# Tuning a minibinder against an *Aphanomyces astaci* CS domain-containing protein

The target, a CS domain-containing protein from *Aphanomyces astaci* (possibly one domain of it): MPLTPQFTWEEDVSSIALRVPLKGASRKDVDIYVADLVVKVNFKPYVLLVDLHAAVEPENTTVTITNGVVVLVAQKHERRVWKQLGFDGTKADCLARRKASMARKEAYEQKQSEARKDLKYRNEKQTLRDQMSLDELERQRLDDLKATEKQREEVLFFS

The starting minibinder, 63 residues long: MKEFIEDLREVVRYFEGKPIDYEEALIEFEFAFSKYRRRTGKGSAEERRRVLAWFLRLLEEAQ

In silico complex, binder last:
């Protein structure tokens, strides 16, 4: 059974900050998951899982770990004071909300990954075409030099 | 991938001999898959689909 760590949090109109003291924590051993409505800090045997009161922007979230304290700062999607960190609902509501948040994160990351892969593939194909074109131009240049040298030899022979 | 598979085997062991909460199991799958992507930079849609099918089969077989 995982243990729930002690933590503190604070907010302003635009952001939240979460501080989790985890003795011995380093970046190697800590896993941090951030989606628009979900934060999970995992450092065995400790797990902190928060269903957030309202949406944050996962791409604008910073995490630092200093002297065994994990500090997570997330930017709110809507500028307002929450007055509470967590969403208050039934277990079923929290699970559905969490599932949807995680699904949105996965879909976004998959779409971004496919876009980068397509761009990389197109760039690699263009580089190969450029290299093949340069090789063909060099072959033509060598053929031109051979033809020029043959013509020059013929002029000298009759002279 | 070794760490990802082991994370999923731990979820299967948790449900061994118990009624399976598939919604909870799928949430644990997504946490593990996200960790795998962060740690390796891998994790295609095809890879996700293959491992998920394997994971669901293991859950059923643990009954």
């Amino acid at each position: 059974m995982p243990l729930t760590p002690q933590f503190t949090w604070e907010e302003d109109v635009s952001s939240i900050a979460l501080r989790v003291p985890l003795k011995g924590a380093s970046r190697k051993d800590v896993d941090i998951y951030v989606a628009d409505l979900v934060v999970k800090v995992n450092f065995k045997p400790y797990v902190l899982l928060v269903d957030l009161h309202a949406a944050v922007e996962p791409e604008n979230t910073t995490v630092t770990i200093t002297n065994g304290v994990v500090v997570l700062v997330a930017q709110k999607h809507e500028r307002r004071v929450w007055k509470q960190l967590g969403f208050d609902g039934t277990k079923a509501d929290c699970l559905a909300r969490r599932k949807a948040s995680m699904a949105r994160k996965e879909a976004y990351e998959q779409k971004q990954s496919e876009a980068r892969k397509d761009l990389k593939y197109r760039n690699e194909k263009q580089t190969l075409r450029d290299q093949m074109s340069l090789d063909e131009l060099e072959r033509q240049r060598l053929d031109d030099l051979k033809a020029t040298e043959k013509q020059r030899e013929e002029v000298l022979f009759f002279s | 991938m070794k760490e990802f598979i082991e994370d999923l085997r731990e979820v299967v062991r948790y449900f061994e001999g118990k009624p399976i909460d598939y919604e909870e199991a799928l949430i644990e799958f997504e946490f593990a898959f996200s960790k795998y992507r962060r740690r390796t930079g891998k994790g295609s849609a095809e890879e996700r689909r293959r491992v998920l099918a394997w994971f669901l089969r293991l859950l059923e077989e643990a009954q």

The target site pairs strands bearing Asp31, Tyr33, Val38, Lys40 and Leu49 with a helical stretch from Lys91 to Gln110. The binder meets it mainly through helix 2. All structures and effects here are computed predictions, and none has been tested in an experiment.

Each trial mutates the best design so far, and mutations carry forward only if they improve on it.

## Trial 1: p.Glu28Phe and p.Arg39Gln

Q: On helix 2, binder Glu28 grazes target Lys40, and binder Arg39 hydrogen-bonds to the backbone of target Lys28. What happens without their charges?

A: The pair is predicted to be very damaging, leaving no reliable binding pose. Lost charge pairing may contribute, but the mutations cannot be judged separately.

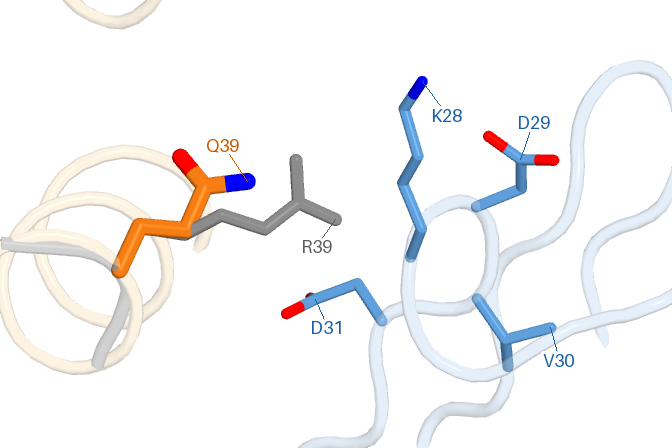
Binder p.Arg39Gln overlaid on the earlier pose, with the old side chain gray, the new one orange, and target Lys28, Asp29, Val30 and Asp31 blue. Only one of the repeated predictions is pictured each time, with dashes for its possible hydrogen bonds; the text goes by what most predictions agree on, which may be fewer bonds.

## Trial 2: p.Arg37Lys and p.Ala45Pro

Q: Binder Arg37 (helix 2) forms a salt bridge with target Glu109, and binder Ala45 (helix 3) rests against target Gln110. How do lysine and proline fare?

A: They are predicted to be advantageous, and both carry forward. Lys37 bridges to target Glu106 and Glu109, while Pro45 has no lasting contact here. Binder Glu24 also gains contacts with target Lys91 and Leu95. Better charge pairing plausibly explains the gain.

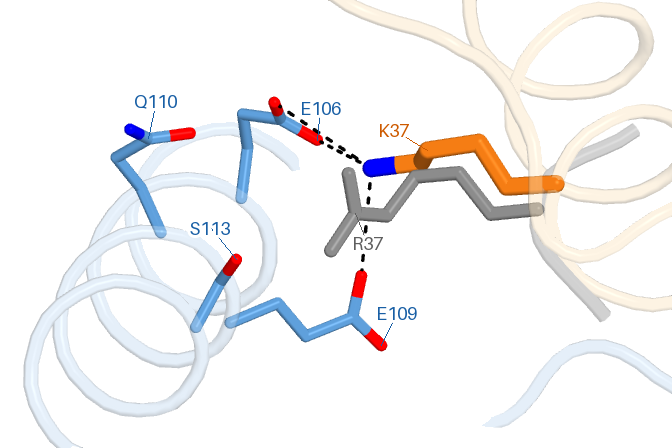
Binder p.Arg37Lys with target Glu106, Glu109 and Gln110.

## Trial 3: p.Glu23Phe and p.Glu30Ile

Q: On helix 2, binder Glu23 lies against target Leu95, and binder Glu30 brushes target Met102. What if both become hydrophobic?

A: This is predicted to be severely damaging, and no convincing pose emerges. Removing acids beside a lysine-rich target helix may hurt, or the new shapes may fit poorly.

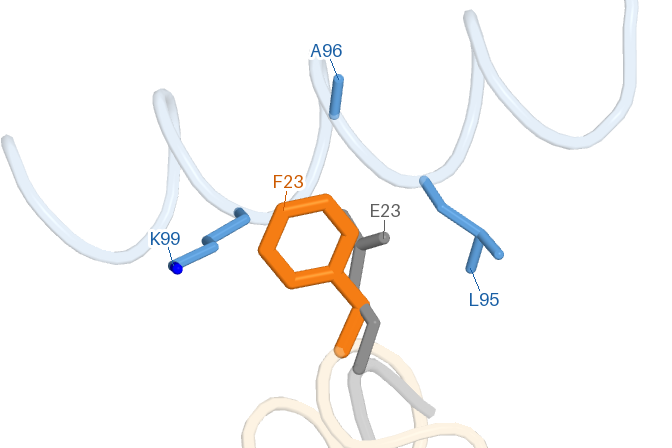
Binder p.Glu23Phe with target Leu95, Ala96 and Lys99.

## Trial 4: p.Glu30Ile and p.Arg38Ile

Q: Binder Glu30 just reaches target Met102, while binder Arg38, further along helix 2, forms a salt bridge with target Asp31. What does isoleucine do at both positions?

A: The combination is predicted to be very damaging. The binder's placement becomes uncertain. Isoleucine cannot replace the salt bridge, and its branching near the backbone is a mediocre fit for helices, so either mutation could be responsible.

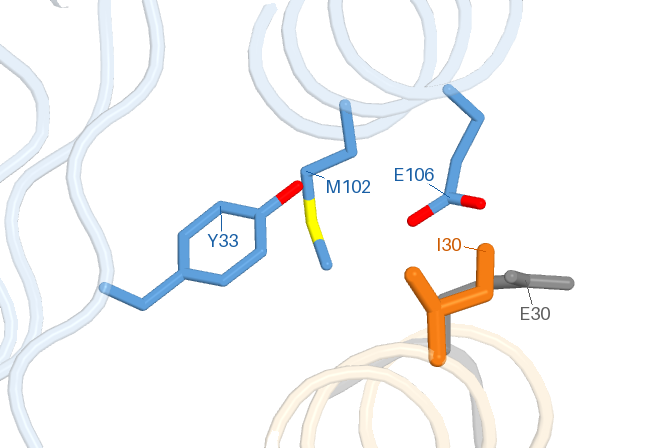
Binder p.Glu30Ile with target Tyr33, Met102 and Glu106.

## Trial 5: p.Glu16Asn and p.Ser34Ala

Q: Binder Glu16 sits in a loop without a regular target partner, and binder Ser34 (helix 2) touches target Tyr33. Do these side chains matter?

A: The mutations are predicted to be tolerated, with no clear gain, so neither is kept. Ala34 still meets target Tyr33, suggesting the serine hydroxyl is dispensable. Binder Phe31 gains contact with target Arg98, while binder Lys37 loses its bridge to target Glu109.

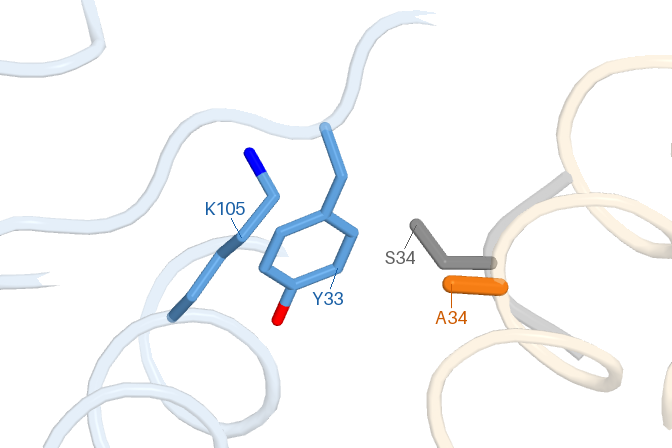
Binder p.Ser34Ala with target Tyr33 and Lys105.

## Trial 6: p.Phe33Tyr and p.Pro45Asn

Q: Binder Phe33 (helix 2) skims target Glu106, and binder Pro45 has no consistent contact. What comes of more polar replacements?

A: They are predicted to be tolerated, about level with the best design so far, which stays. Binder Tyr33 holds no stable contact, and Asn45 only grazes target Gln110, so both positions seem peripheral. Contacts with target Leu95 and Glu109 lapse elsewhere at little apparent cost.

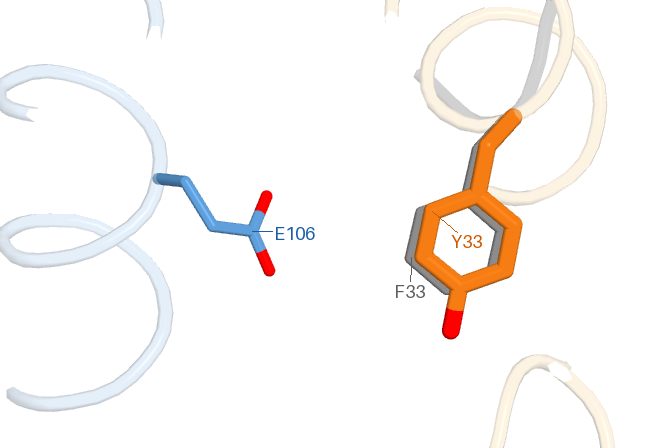
Binder p.Phe33Tyr with target Glu106.

## Trial 7: p.Phe31Met and p.Ser34Phe

Q: Binder Phe31 (helix 2) nestles among target Tyr33, Val38, Lys40, Leu49 and Met102, and binder Ser34 touches the same tyrosine. What if the ring moves from position 31 to 34?

A: The move is predicted to be highly damaging, with no dependable pose. Methionine may fill the pocket less well, and phenylalanine may crowd a spot that accommodates serine or alanine.

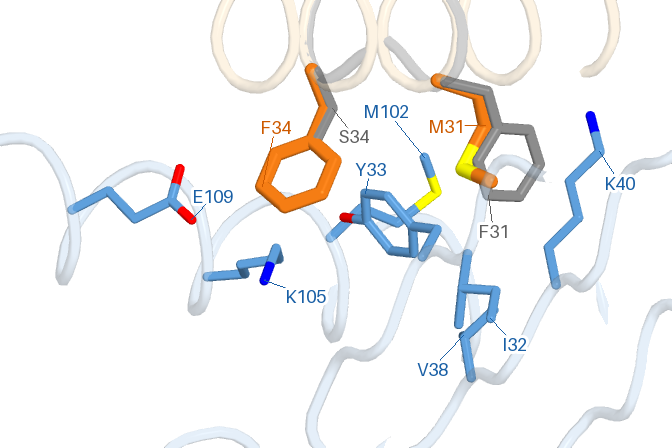
Binder p.Phe31Met and p.Ser34Phe overlaid on the earlier pose, with target Tyr33, Val38, Lys40 and Met102.

## Trial 8: p.Ile27Ala and p.Phe31His

Q: Binder Ile27 (helix 2) presses against target Leu95, Arg98 and Met102, a turn away from binder Phe31 in its pocket. How do smaller side chains perform?

A: Together they are predicted to be very damaging. The binder cannot be placed with confidence, probably because short alanine and polar histidine offer less hydrophobic surface to bury.

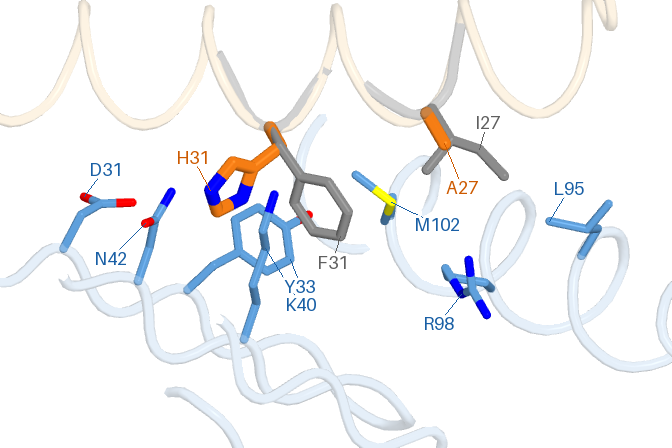
Binder p.Ile27Ala and p.Phe31His overlaid on the earlier pose, with target Tyr33, Lys40, Leu95, Arg98 and Met102.

## Trial 9: p.Glu30Met and p.Ser44Asp

Q: Binder Glu30 makes only glancing contact with target Met102, and binder Ser44, in a loop, has no settled partner. What do methionine and aspartate change?

A: This pair is predicted to be strongly advantageous, and both join the best design so far. Met30 lies against target Met102, Ala103 and Glu106. Target Lys99 gains a salt bridge from binder Glu23 and packing from binder Leu26 and Ile27, though binder Lys37 releases target Glu106.

Asp44 still lacks a partner, making Met30 the likelier contributor, although it is not tested alone. Its flexible, unbranched chain may fit where isoleucine cannot.

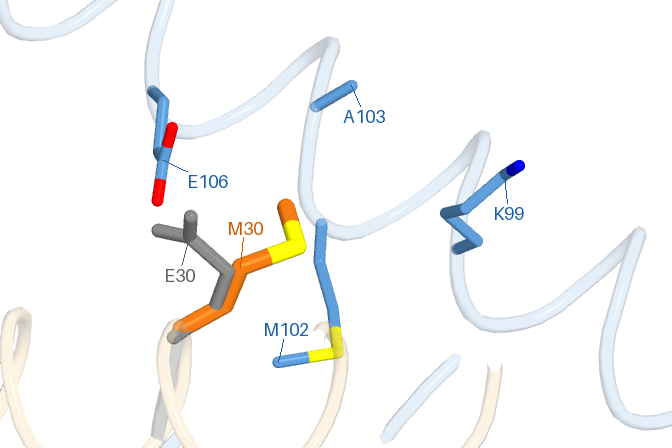
Binder p.Glu30Met with target Lys99, Met102, Ala103 and Glu106.

## Trial 10: p.Glu23Val and p.Arg38Tyr

Q: Binder Glu23 and Arg38 form salt bridges with target Lys99 and Asp31, respectively. How do uncharged residues compare?

A: They are predicted to be damaging. Val23 touches target Leu95 and Lys99, while Tyr38 merely brushes target Arg27. That packing apparently falls short of replacing the bridges.

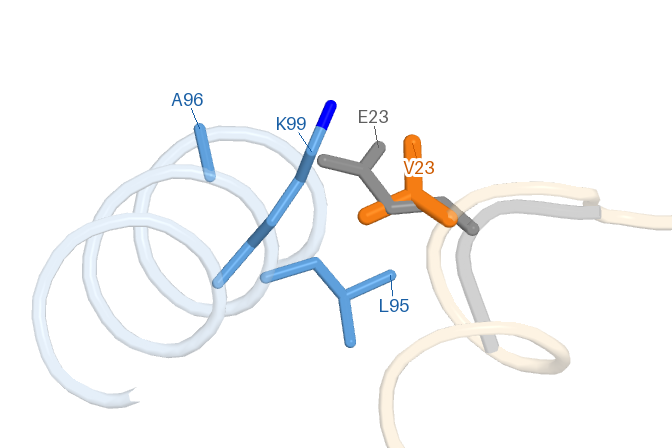
Binder p.Glu23Val with target Leu95, Ala96 and Lys99.

## Trial 11: p.Glu23His and p.Arg48Tyr

Q: Binder Glu23 pairs with target Lys99, and binder Arg48 (helix 3) with target Glu106. What happens when rings replace these charges?

A: The result is predicted to be very damaging. His23 scarcely reaches target Leu95 and Lys99, and Tyr48 only skims target Glu106. The likely cost is losing salt bridges with little packing in return.

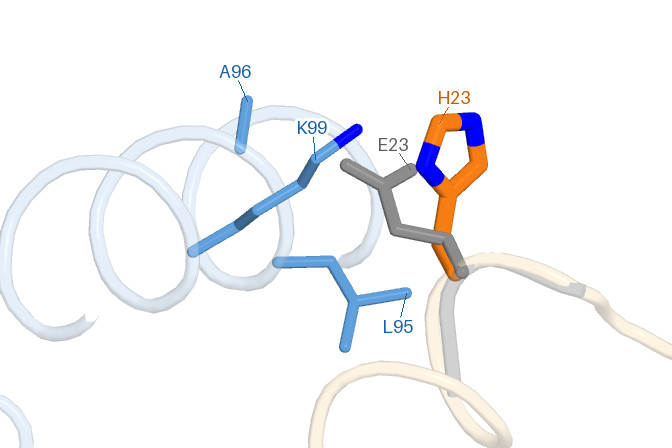
Binder p.Glu23His with target Leu95, Ala96 and Lys99.

## Trial 12: p.Met30Lys and p.Phe31Trp

Q: Binder Met30 covers target Met102, Ala103 and Glu106, while binder Phe31 fills the neighbouring pocket. What do a charge and a larger ring bring?

A: These mutations are predicted to be severely damaging, and no trustworthy pose remains. Lysine may put charge on a largely nonpolar patch, and tryptophan may overfill the pocket.

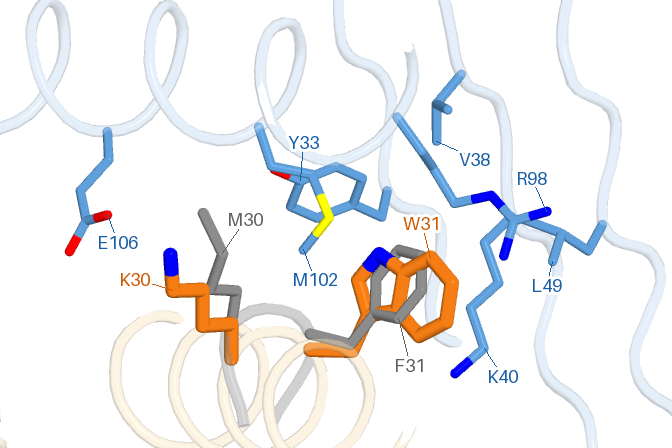
Binder p.Met30Lys and p.Phe31Trp with target Tyr33, Val38, Leu49, Met102 and Glu106.

## Trial 13: p.Met30Gln and p.Phe31Met

Q: Binder Met30 and Phe31 both lean on target Met102. How does the interface respond to glutamine and methionine?

A: This version is also predicted to be very damaging, with the pose unresolved. Glutamine is similar to methionine in length but polar, and methionine lacks a flat ring, so both polarity and shape may matter.

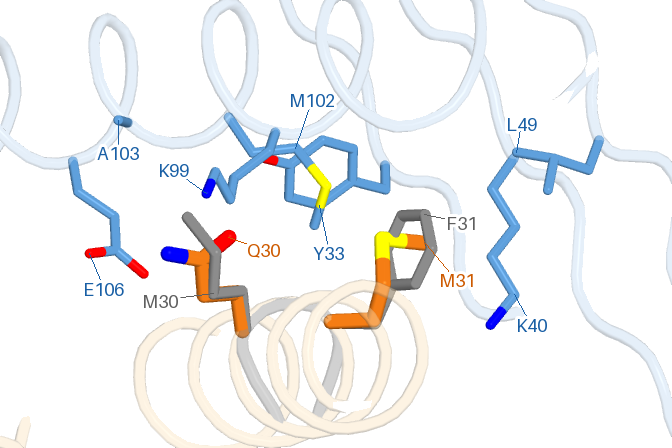
Binder p.Met30Gln and p.Phe31Met overlaid on the earlier pose, with target Tyr33, Leu49, Met102, Ala103 and Glu106.

## Trial 14: p.Asp21Ala and p.Glu23Lys

Q: Binder Asp21, in a loop, grazes target Leu95, and binder Glu23 bridges to target Lys99. What if one charge is removed and the other reversed?

A: The change is predicted to be highly damaging. Neither new residue maintains a target contact, plausibly because binder Lys23 and target Lys99 repel each other.

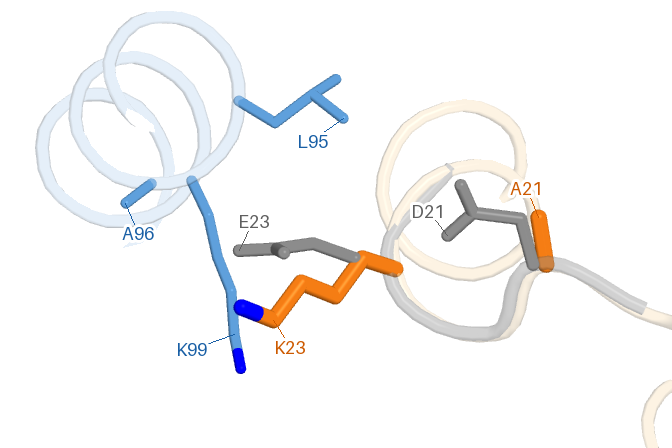
Binder p.Asp21Ala and p.Glu23Lys with target Leu95, Ala96 and Lys99.

## Trial 15: p.Ile27Met and p.Phe33Tyr

Q: Binder Ile27 contacts target Leu95, Arg98, Lys99 and Met102, while binder Phe33 brushes target Glu106. How do these conservative swaps fare?

A: They are predicted to be damaging. Binder Tyr33 settles against target Glu106, but Met27 retains only target Arg98 and Met102, and binder Leu26 and Met30 also lose packing. Since p.Phe33Tyr is tolerated in trial 6, losing isoleucine's shape is the likelier cause.

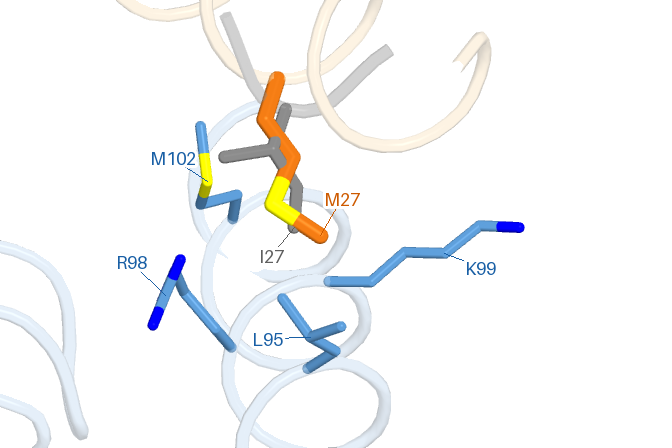
Binder p.Ile27Met with target Leu95, Arg98, Lys99 and Met102.

## Trial 16: p.Glu24Thr and p.Arg39Lys

Q: Binder Glu24 bridges to target Lys91 and rests on target Leu95, while binder Arg39 skims target Lys28, Val30 and Asp31. What do shorter side chains do?

A: The pair is predicted to be tolerated, with essentially no change, and is not kept. Thr24 only grazes target Leu95, and Lys39 has no lasting partner. The lost salt bridge seems to contribute little.

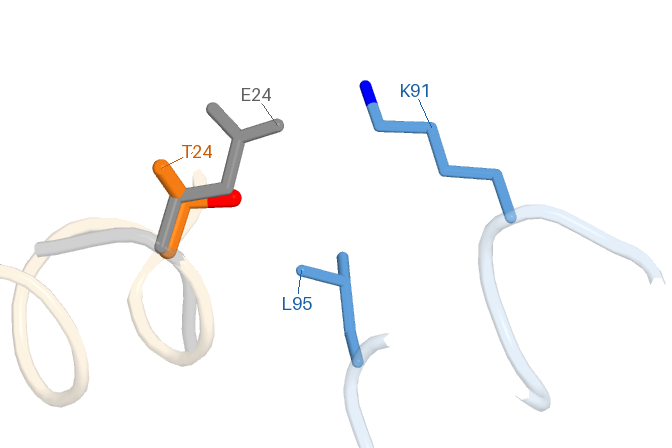
Binder p.Glu24Thr with target Lys91 and Leu95.

## The final design: p.Glu30Met, p.Arg37Lys, p.Ser44Asp and p.Ala45Pro

The overall best comes from trial 9 and is predicted to be far better than the start, with a confidently modelled interface: MKEFIEDLREVVRYFEGKPIDYEEALIEFMFAFSKYKRRTGKGDPEERRRVLAWFLRLLEEAQ

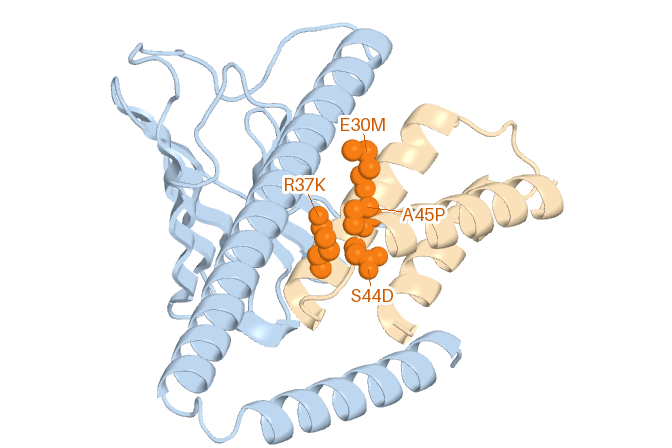
The final complex, with the target pale blue, the binder pale orange and side chains that differ from the start as orange spheres.

## What this target wants

Because mutations come in pairs, preferences at single positions are inferences. The predictions favor a hydrophobic core on binder helix 2: branched Ile27 against target Leu95, Arg98, Lys99 and Met102; flexible Met30 over target Met102 and Ala103; and aromatic Phe31 in the pocket by target Tyr33, Val38 and Leu49. Binder position 34 appears to suit a small residue.

Around that core, they favor complementary charges, with binder Glu23, Arg38 and Arg48 facing target Lys99, Asp31 and Glu106, respectively, and binder Lys37 near target Glu109. Binder positions 16, 24, 33 and 45 look more forgiving, and position 39 accepts lysine.

The predictions argue against replacing binder Ile27 or Phe31, putting isoleucine or a polar residue at position 30, adding bulk at 34, or giving up the charges at 23, 38 and 48.